The target is the saposin B-type domain of human proactivator polypeptide-like 1. Its binding site is a mostly helical surface, rich in hydrophobic side chains, with a few polar and charged residues among them.

Target sequence: KSLPCDVCQDIAAAAGNGLNPDATESDILALVMKTCEWLPSQESSAGCKWMVDAHSSAILSMLRGAPDSAPAQVCTALSLCEPLQ

Starting design, a 67-residue minibinder: DKEIEAKEKAQKSIIIAVDFNFKAIATASGEEATSLTTYIILGLAALAVLEIQINKLKKELAKAKNN

Folding the sequences together gives this model.
Amino acid sequence: KSLPCDVCQDIAAAAGNGLNPDATESDILALVMKTCEWLPSQESSAGCKWMVDAHSSAILSMLRGAPDSAPAQVCTALSLCEPLQ
Amino acid sequence: DKEIEAKEKAQKSIIIAVDFNFKAIATASGEEATSLTTYIILGLAALAVLEIQINKLKKELAKAKNN
Repeated sequence: KSLPCDVCQDIAAAAGNGLNPDATESDILALVMKTCEWLPSQESSAGCKWMVDAHSSAILSMLRGAPDSAPAQVCTALSLCEPLQ
Repeated sequence: DKEIEAKEKAQKSIIIAVDFNFKAIATASGEEATSLTTYIILGLAALAVLEIQINKLKKELAKAKNN
């Protein structure tokens, strides 16, 4: 058990429960970009927005979590979990 | 009320950790930078999820007051 794997699975599960199924990819990214504005320094906020853009696929996979995909599968695809049989 | 307060405190803690990781990445190299990037992405996703949960709880609290 690794901490990044456990955290990823919790986030994916919570997002699946809370995220509006009608939310678009842009809606999800906008929410994450909004959290960047909460960072206390402008340098961190700018880096945060760049990082969200650069890693948008990973973020979407984690937060969107298709109903057919278990959190473990999503997190394994992101290389945060080891594959299980 | 208490659940909302706890989640808001968790958000504040994660904000501080993410900001710290951004500052650390400036001096990091190789695997340190990759690990810090991973933790930052997880932290940002957690902030977004907590915001969703807080908004849902606030709506439920408003309904309870209407009883």

The binder meets the site with two helices. Helix 1 lies along the target from W38 to M51, while helix 2 covers a broader area that includes target I11, L31, T35 and H55. All structures and binding effects described here come from computation rather than experiment.

## Mutant 1: F22H, A46F, K56T

In the starting design, which is the first working design, binder F22 on helix 1 touches target L39, S44, G47, C48 and M51. On helix 2, A46 meets target I11 and K56 meets target G18. With all three replaced, predicted affinity is lower, and the mutant is discarded. Binder H22 loses target L39 and T56 has no stable partner, although F46 adds target V7. Poorer packing at positions 22 and 56 may be responsible, but the effects cannot be separated.

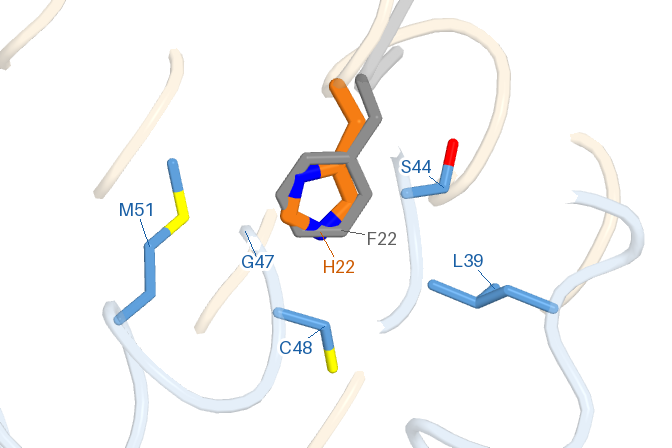
F22H beside target L39, S44, G47, C48 and M51, with the old side chain in gray, the new one in orange and target residues in blue. These views use one predicted model apiece and draw its polar contacts as dashes; some don't hold up in repeat predictions, and the text doesn't count them.

## Mutant 2: D19S, Y39Q, L47T

Binder D19 rests on target P40 and hydrogen-bonds to target S44, Y39 touches target P4, and L47 lies against target T35 and W38. By the model, the mutant is about as likely to bind as the working design, which is retained. The hydrogen bond and the contact from position 39 disappear, while T47 keeps both partners and binder Q11 gains target W38. The lost interactions seem either minor or compensated.

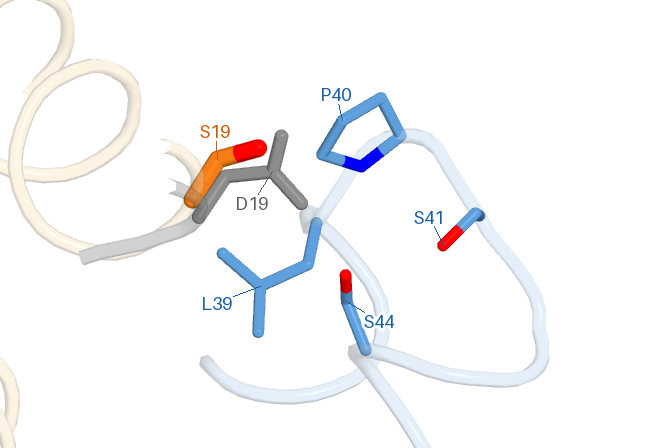
D19S with target L39, P40, S41 and S44.

## Mutant 3: A45W, V49F

Two small residues on binder helix 2 become aromatic: A45, which faces target I11, and V49, which faces target A14 and A15. Predicted affinity is far lower, and neither substitution is kept. The model finds no reliable bound arrangement. The helices probably approach too closely here to admit large rings, though either substitution could be the main cause.

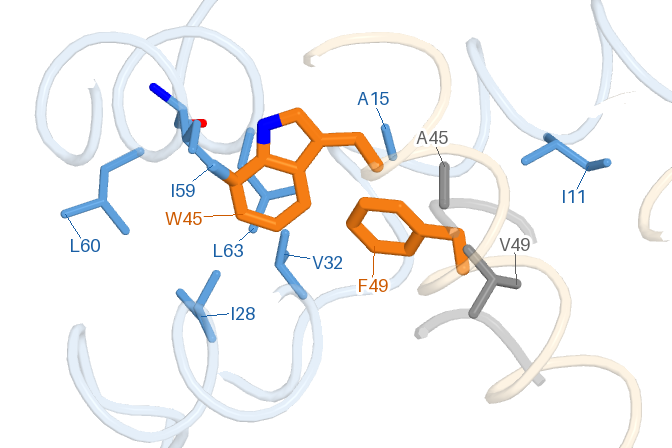
A45W and V49F among target I11, A15, I28, V32, I59, L60 and L63.

## Mutant 4: T37H, L44E

Binder T37 contacts target M51 and H55, and binder L44 sits against target C48. Replacing both leaves predicted affinity about level, so the working design stands. H37 holds only target M51. E44 touches target T35, C36 and C48, hydrogen-bonding to T35 and to the C36 backbone. These bonds may merely repay the cost of removing a carboxylate from water.

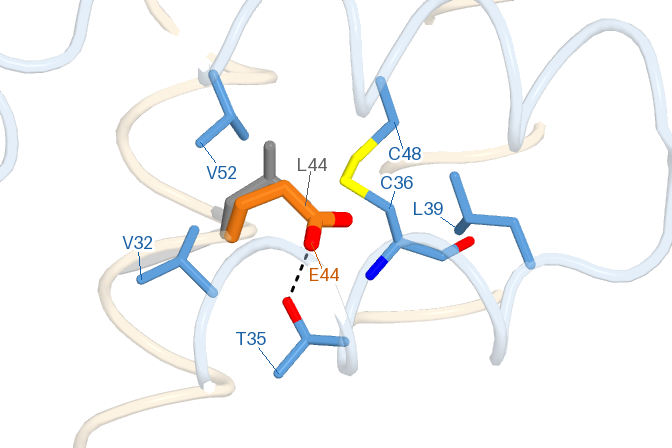
L44E with target V32, T35, C36, L39, C48 and V52.

## Mutant 5: I41L

Binder I41, which leans on target M51 and H55, becomes its isomer leucine. The model rates binding as about equally likely, and the mutant is not adopted. L41 also reaches target I59, but neighboring binder L42 trades target V7 and I11 for L80. The packing appears to be redistributed with little net benefit.

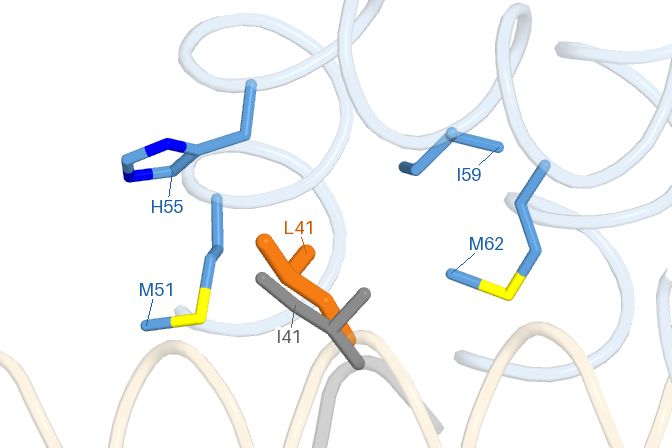
I41L near target M51, H55, I59 and M62.

## Mutant 6: F22S, T38L

Binder F22 spans the target patch from L39 to M51, whereas binder T38 only grazes target L80. This mutant is slightly less likely to bind, by the model, and is set aside. S22 just brushes target S44, while L38 settles against target L80. The new hydrophobic contact may partly offset the missing ring, or the ring may contribute less than its reach suggests.

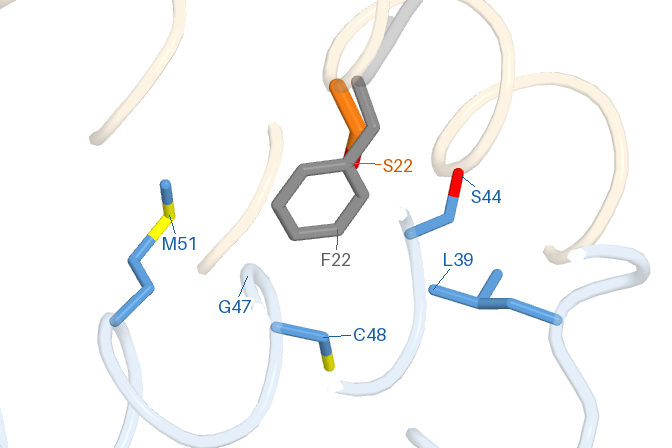
F22S with target L39, S44, G47, C48 and M51.

## Mutant 7: I40M, I41F, E51M

On binder helix 2, I40 and I41 share target M51, I41 also meets target H55, and E51 lies against target W38. Predicted affinity drops, and the working design is unchanged. The mutant cannot be placed on the target with confidence. Crowding by the rigid ring at position 41 is plausible, but there are no dependable contacts to confirm it.

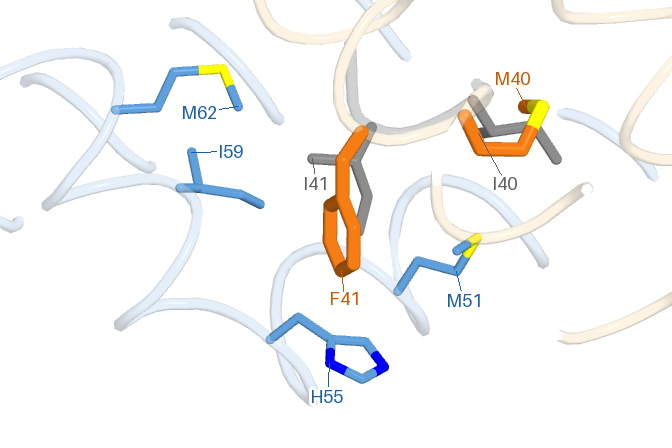
I41F and I40M with target M51, H55, I59 and M62.

## Mutant 8: I40L, A46I, L47S

Before substitution, binder I40, A46 and L47 contact target M51, I11 and the T35 and W38 pair, respectively. By the model, binding becomes less likely, and all three substitutions are dropped. The bound geometry is again uncertain. Serine may remove useful packing, and both serine and the beta-branched isoleucine favor helices less than the residues they replace.

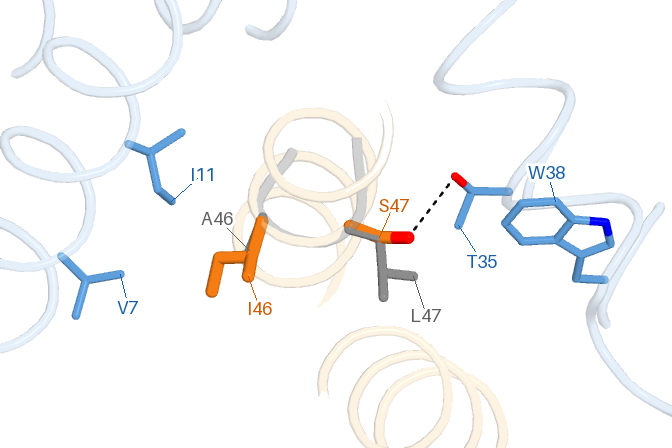
L47S and A46I with target V7, I11, T35 and W38.

## Mutant 9: F22L

Leucine replaces the ring of binder F22, which covers target L39, S44, G47, C48 and M51. Predicted affinity is slightly higher, and this mutant becomes the working design. L22 touches only target S44 and C48, so broader contact is not the explanation. A compact, helix-favoring hydrophobic residue may fit more comfortably. That would agree with the results for polar histidine and serine, although neither was tried alone.

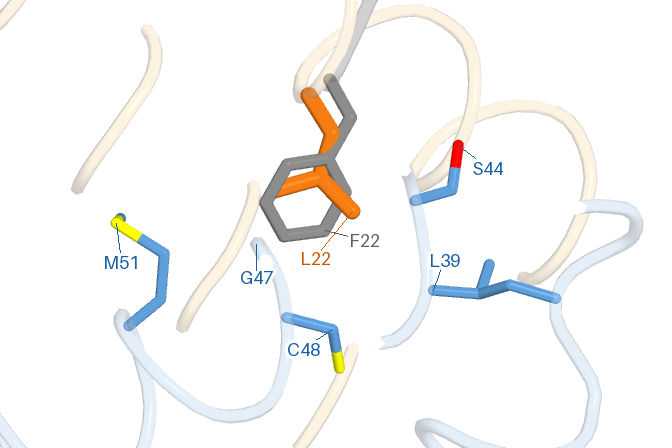
F22L with target L39, S44, G47, C48 and M51.

## Mutant 10: A26K, I41L

Binder A26 on helix 1 has no stable target partner, and I41 now contacts target M51, H55 and I59. There is no appreciable change in predicted affinity, so the working design stays as it is. K26 forms a salt bridge with target E43, while binder L41 and T37 both lose target M51. Water screens exposed charge pairs, so any gain may be small enough for the lost packing to cancel it.

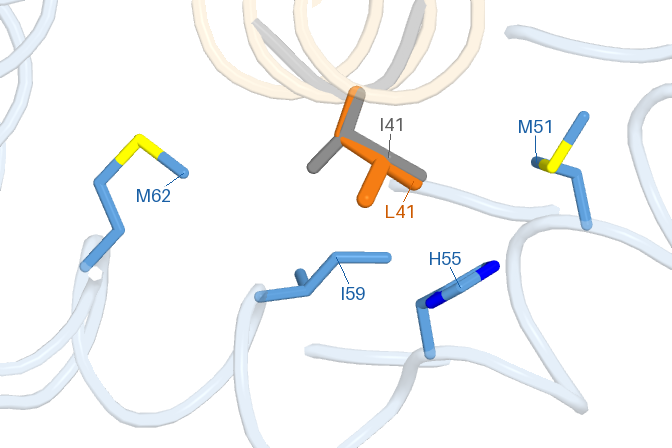
I41L alongside target M51, H55, I59 and M62.

## Mutant 11: A26K, I41L, A46R

The previous pair is joined by a substitution at binder A46, which touches target I11. The model finds this mutant slightly more likely to bind than the working design, and all three substitutions are carried forward. K26 both packs against target E43 and forms the salt bridge, L41 contacts target H55 and I59, and R46 keeps target I11. Comparison with mutant 10 points to a small benefit from arginine in this background. Its flexible stem may lie along the hydrophobic surface with its charge in water, an arrangement unavailable to the phenylalanine and isoleucine tried earlier.

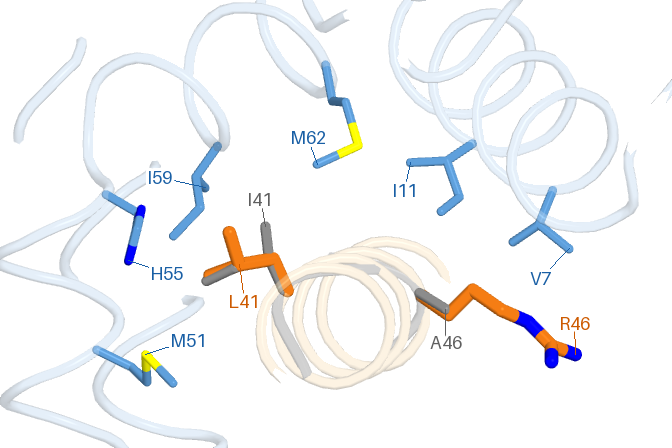
I41L and A46R with target V7, I11, M51, H55, I59 and M62.

## Mutant 12: D1N, S35T

Neither binder D1, at the amino terminus, nor S35, on helix 2, makes lasting contact with the target. Predicted affinity is higher with the two substitutions, and both enter the working design. The new residues also lack stable target partners, so contacts do not explain the gain. One possibility is that removing a negative charge suits this acidic target.

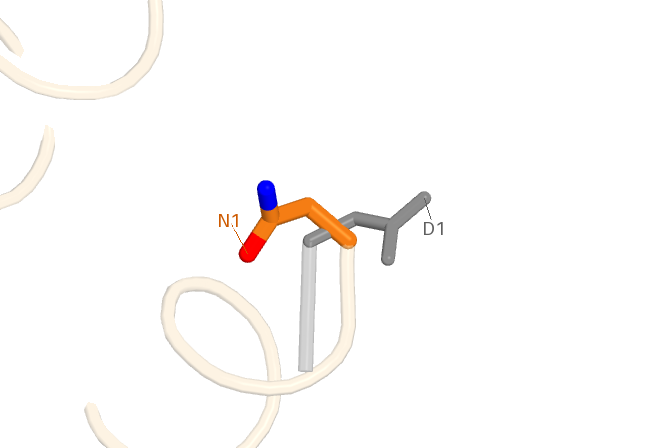
D1N, with no target residue close enough to be shown.

## Mutant 13: T37D

Aspartate replaces binder T37, which rests against target M51 and H55. Binding is about as likely as before, by the model, and the substitution is not retained. D37 keeps both partners and hydrogen-bonds to target H55, while other packing contacts shift. As in mutant 4, the cost of partly burying a charge may cancel the new bond.

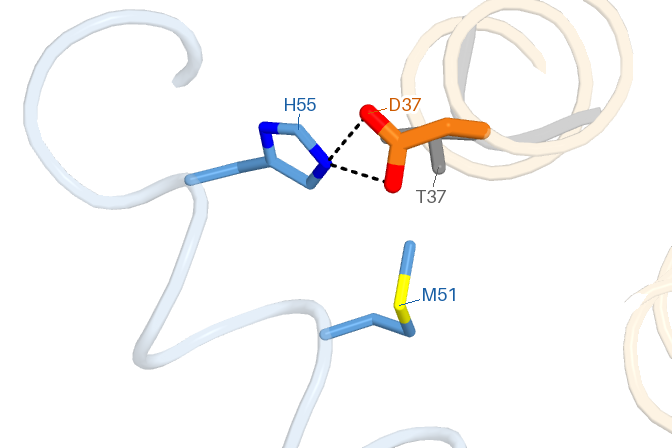
T37D with target M51 and H55.

## Mutant 14: K9R, I16R, T34K

Binder K9 and I16 on helix 1, and T34 on helix 2, have no persistent target contacts. The substitutions give slightly higher predicted affinity and are kept. None of the new side chains engages the target steadily either. Added positive charge or the removal of a possibly exposed isoleucine could help, but neither effect is isolated.

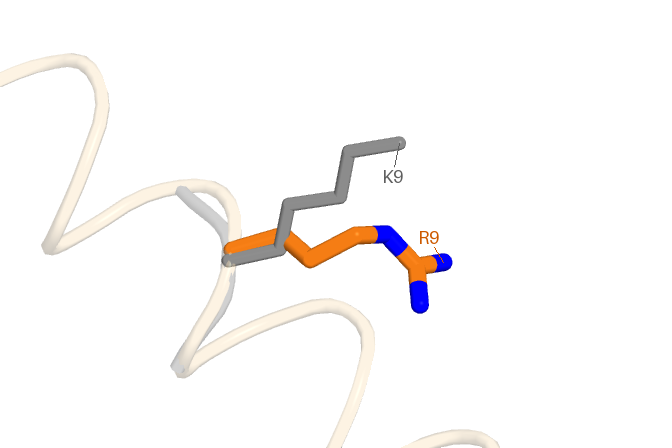
K9R, with no target residue near enough to appear.

## Final design and target preferences

Mutant 14 is the best design overall, carrying D1N, K9R, I16R, F22L, A26K, T34K, S35T, I41L and A46R. By the model, it is far more likely to bind than the starting design, although confidence in its interface is moderate.

Final sequence: NKEIEAKERAQKSIIRAVDFNLKAIKTASGEEAKTLTTYILLGLARLAVLEIQINKLKKELAKAKNN

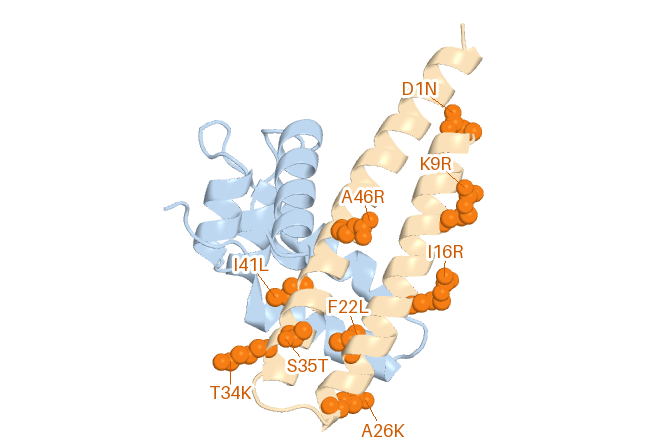
The final complex, with the target in pale blue, the binder in pale orange and side chains that differ from the start as orange spheres.

The predictions favor a largely hydrophobic face on binder helix 2. Binder I40 and L41 cover the target's M51, H55 and I59 patch, L44 meets target C48, and L42, never itself varied, reaches target P4, V7, C8, I11 and M62. Small residues are favored at binder positions 45 and 49, opposite target I11, A14 and A15, while position 46 accommodates a long, flexible arginine.

On helix 1, the unvaried I15 and V18 cover the target's W38 and L39 patch. Leucine is slightly preferred to phenylalanine at binder position 22, and lysine at 26 pairs with target E43, though it shows no independent benefit. Away from the interface, the favored substitutions make the binder more positive overall.

The predictions argue most strongly against placing large aromatic residues at binder positions 45 and 49 together. More tentatively, they disfavor polar residues at 22 and the combinations that alter I40 along with other helix 2 contacts. New hydrogen bonds from acidic residues at 37 or 44 are tolerated but bring no evident gain in predicted affinity.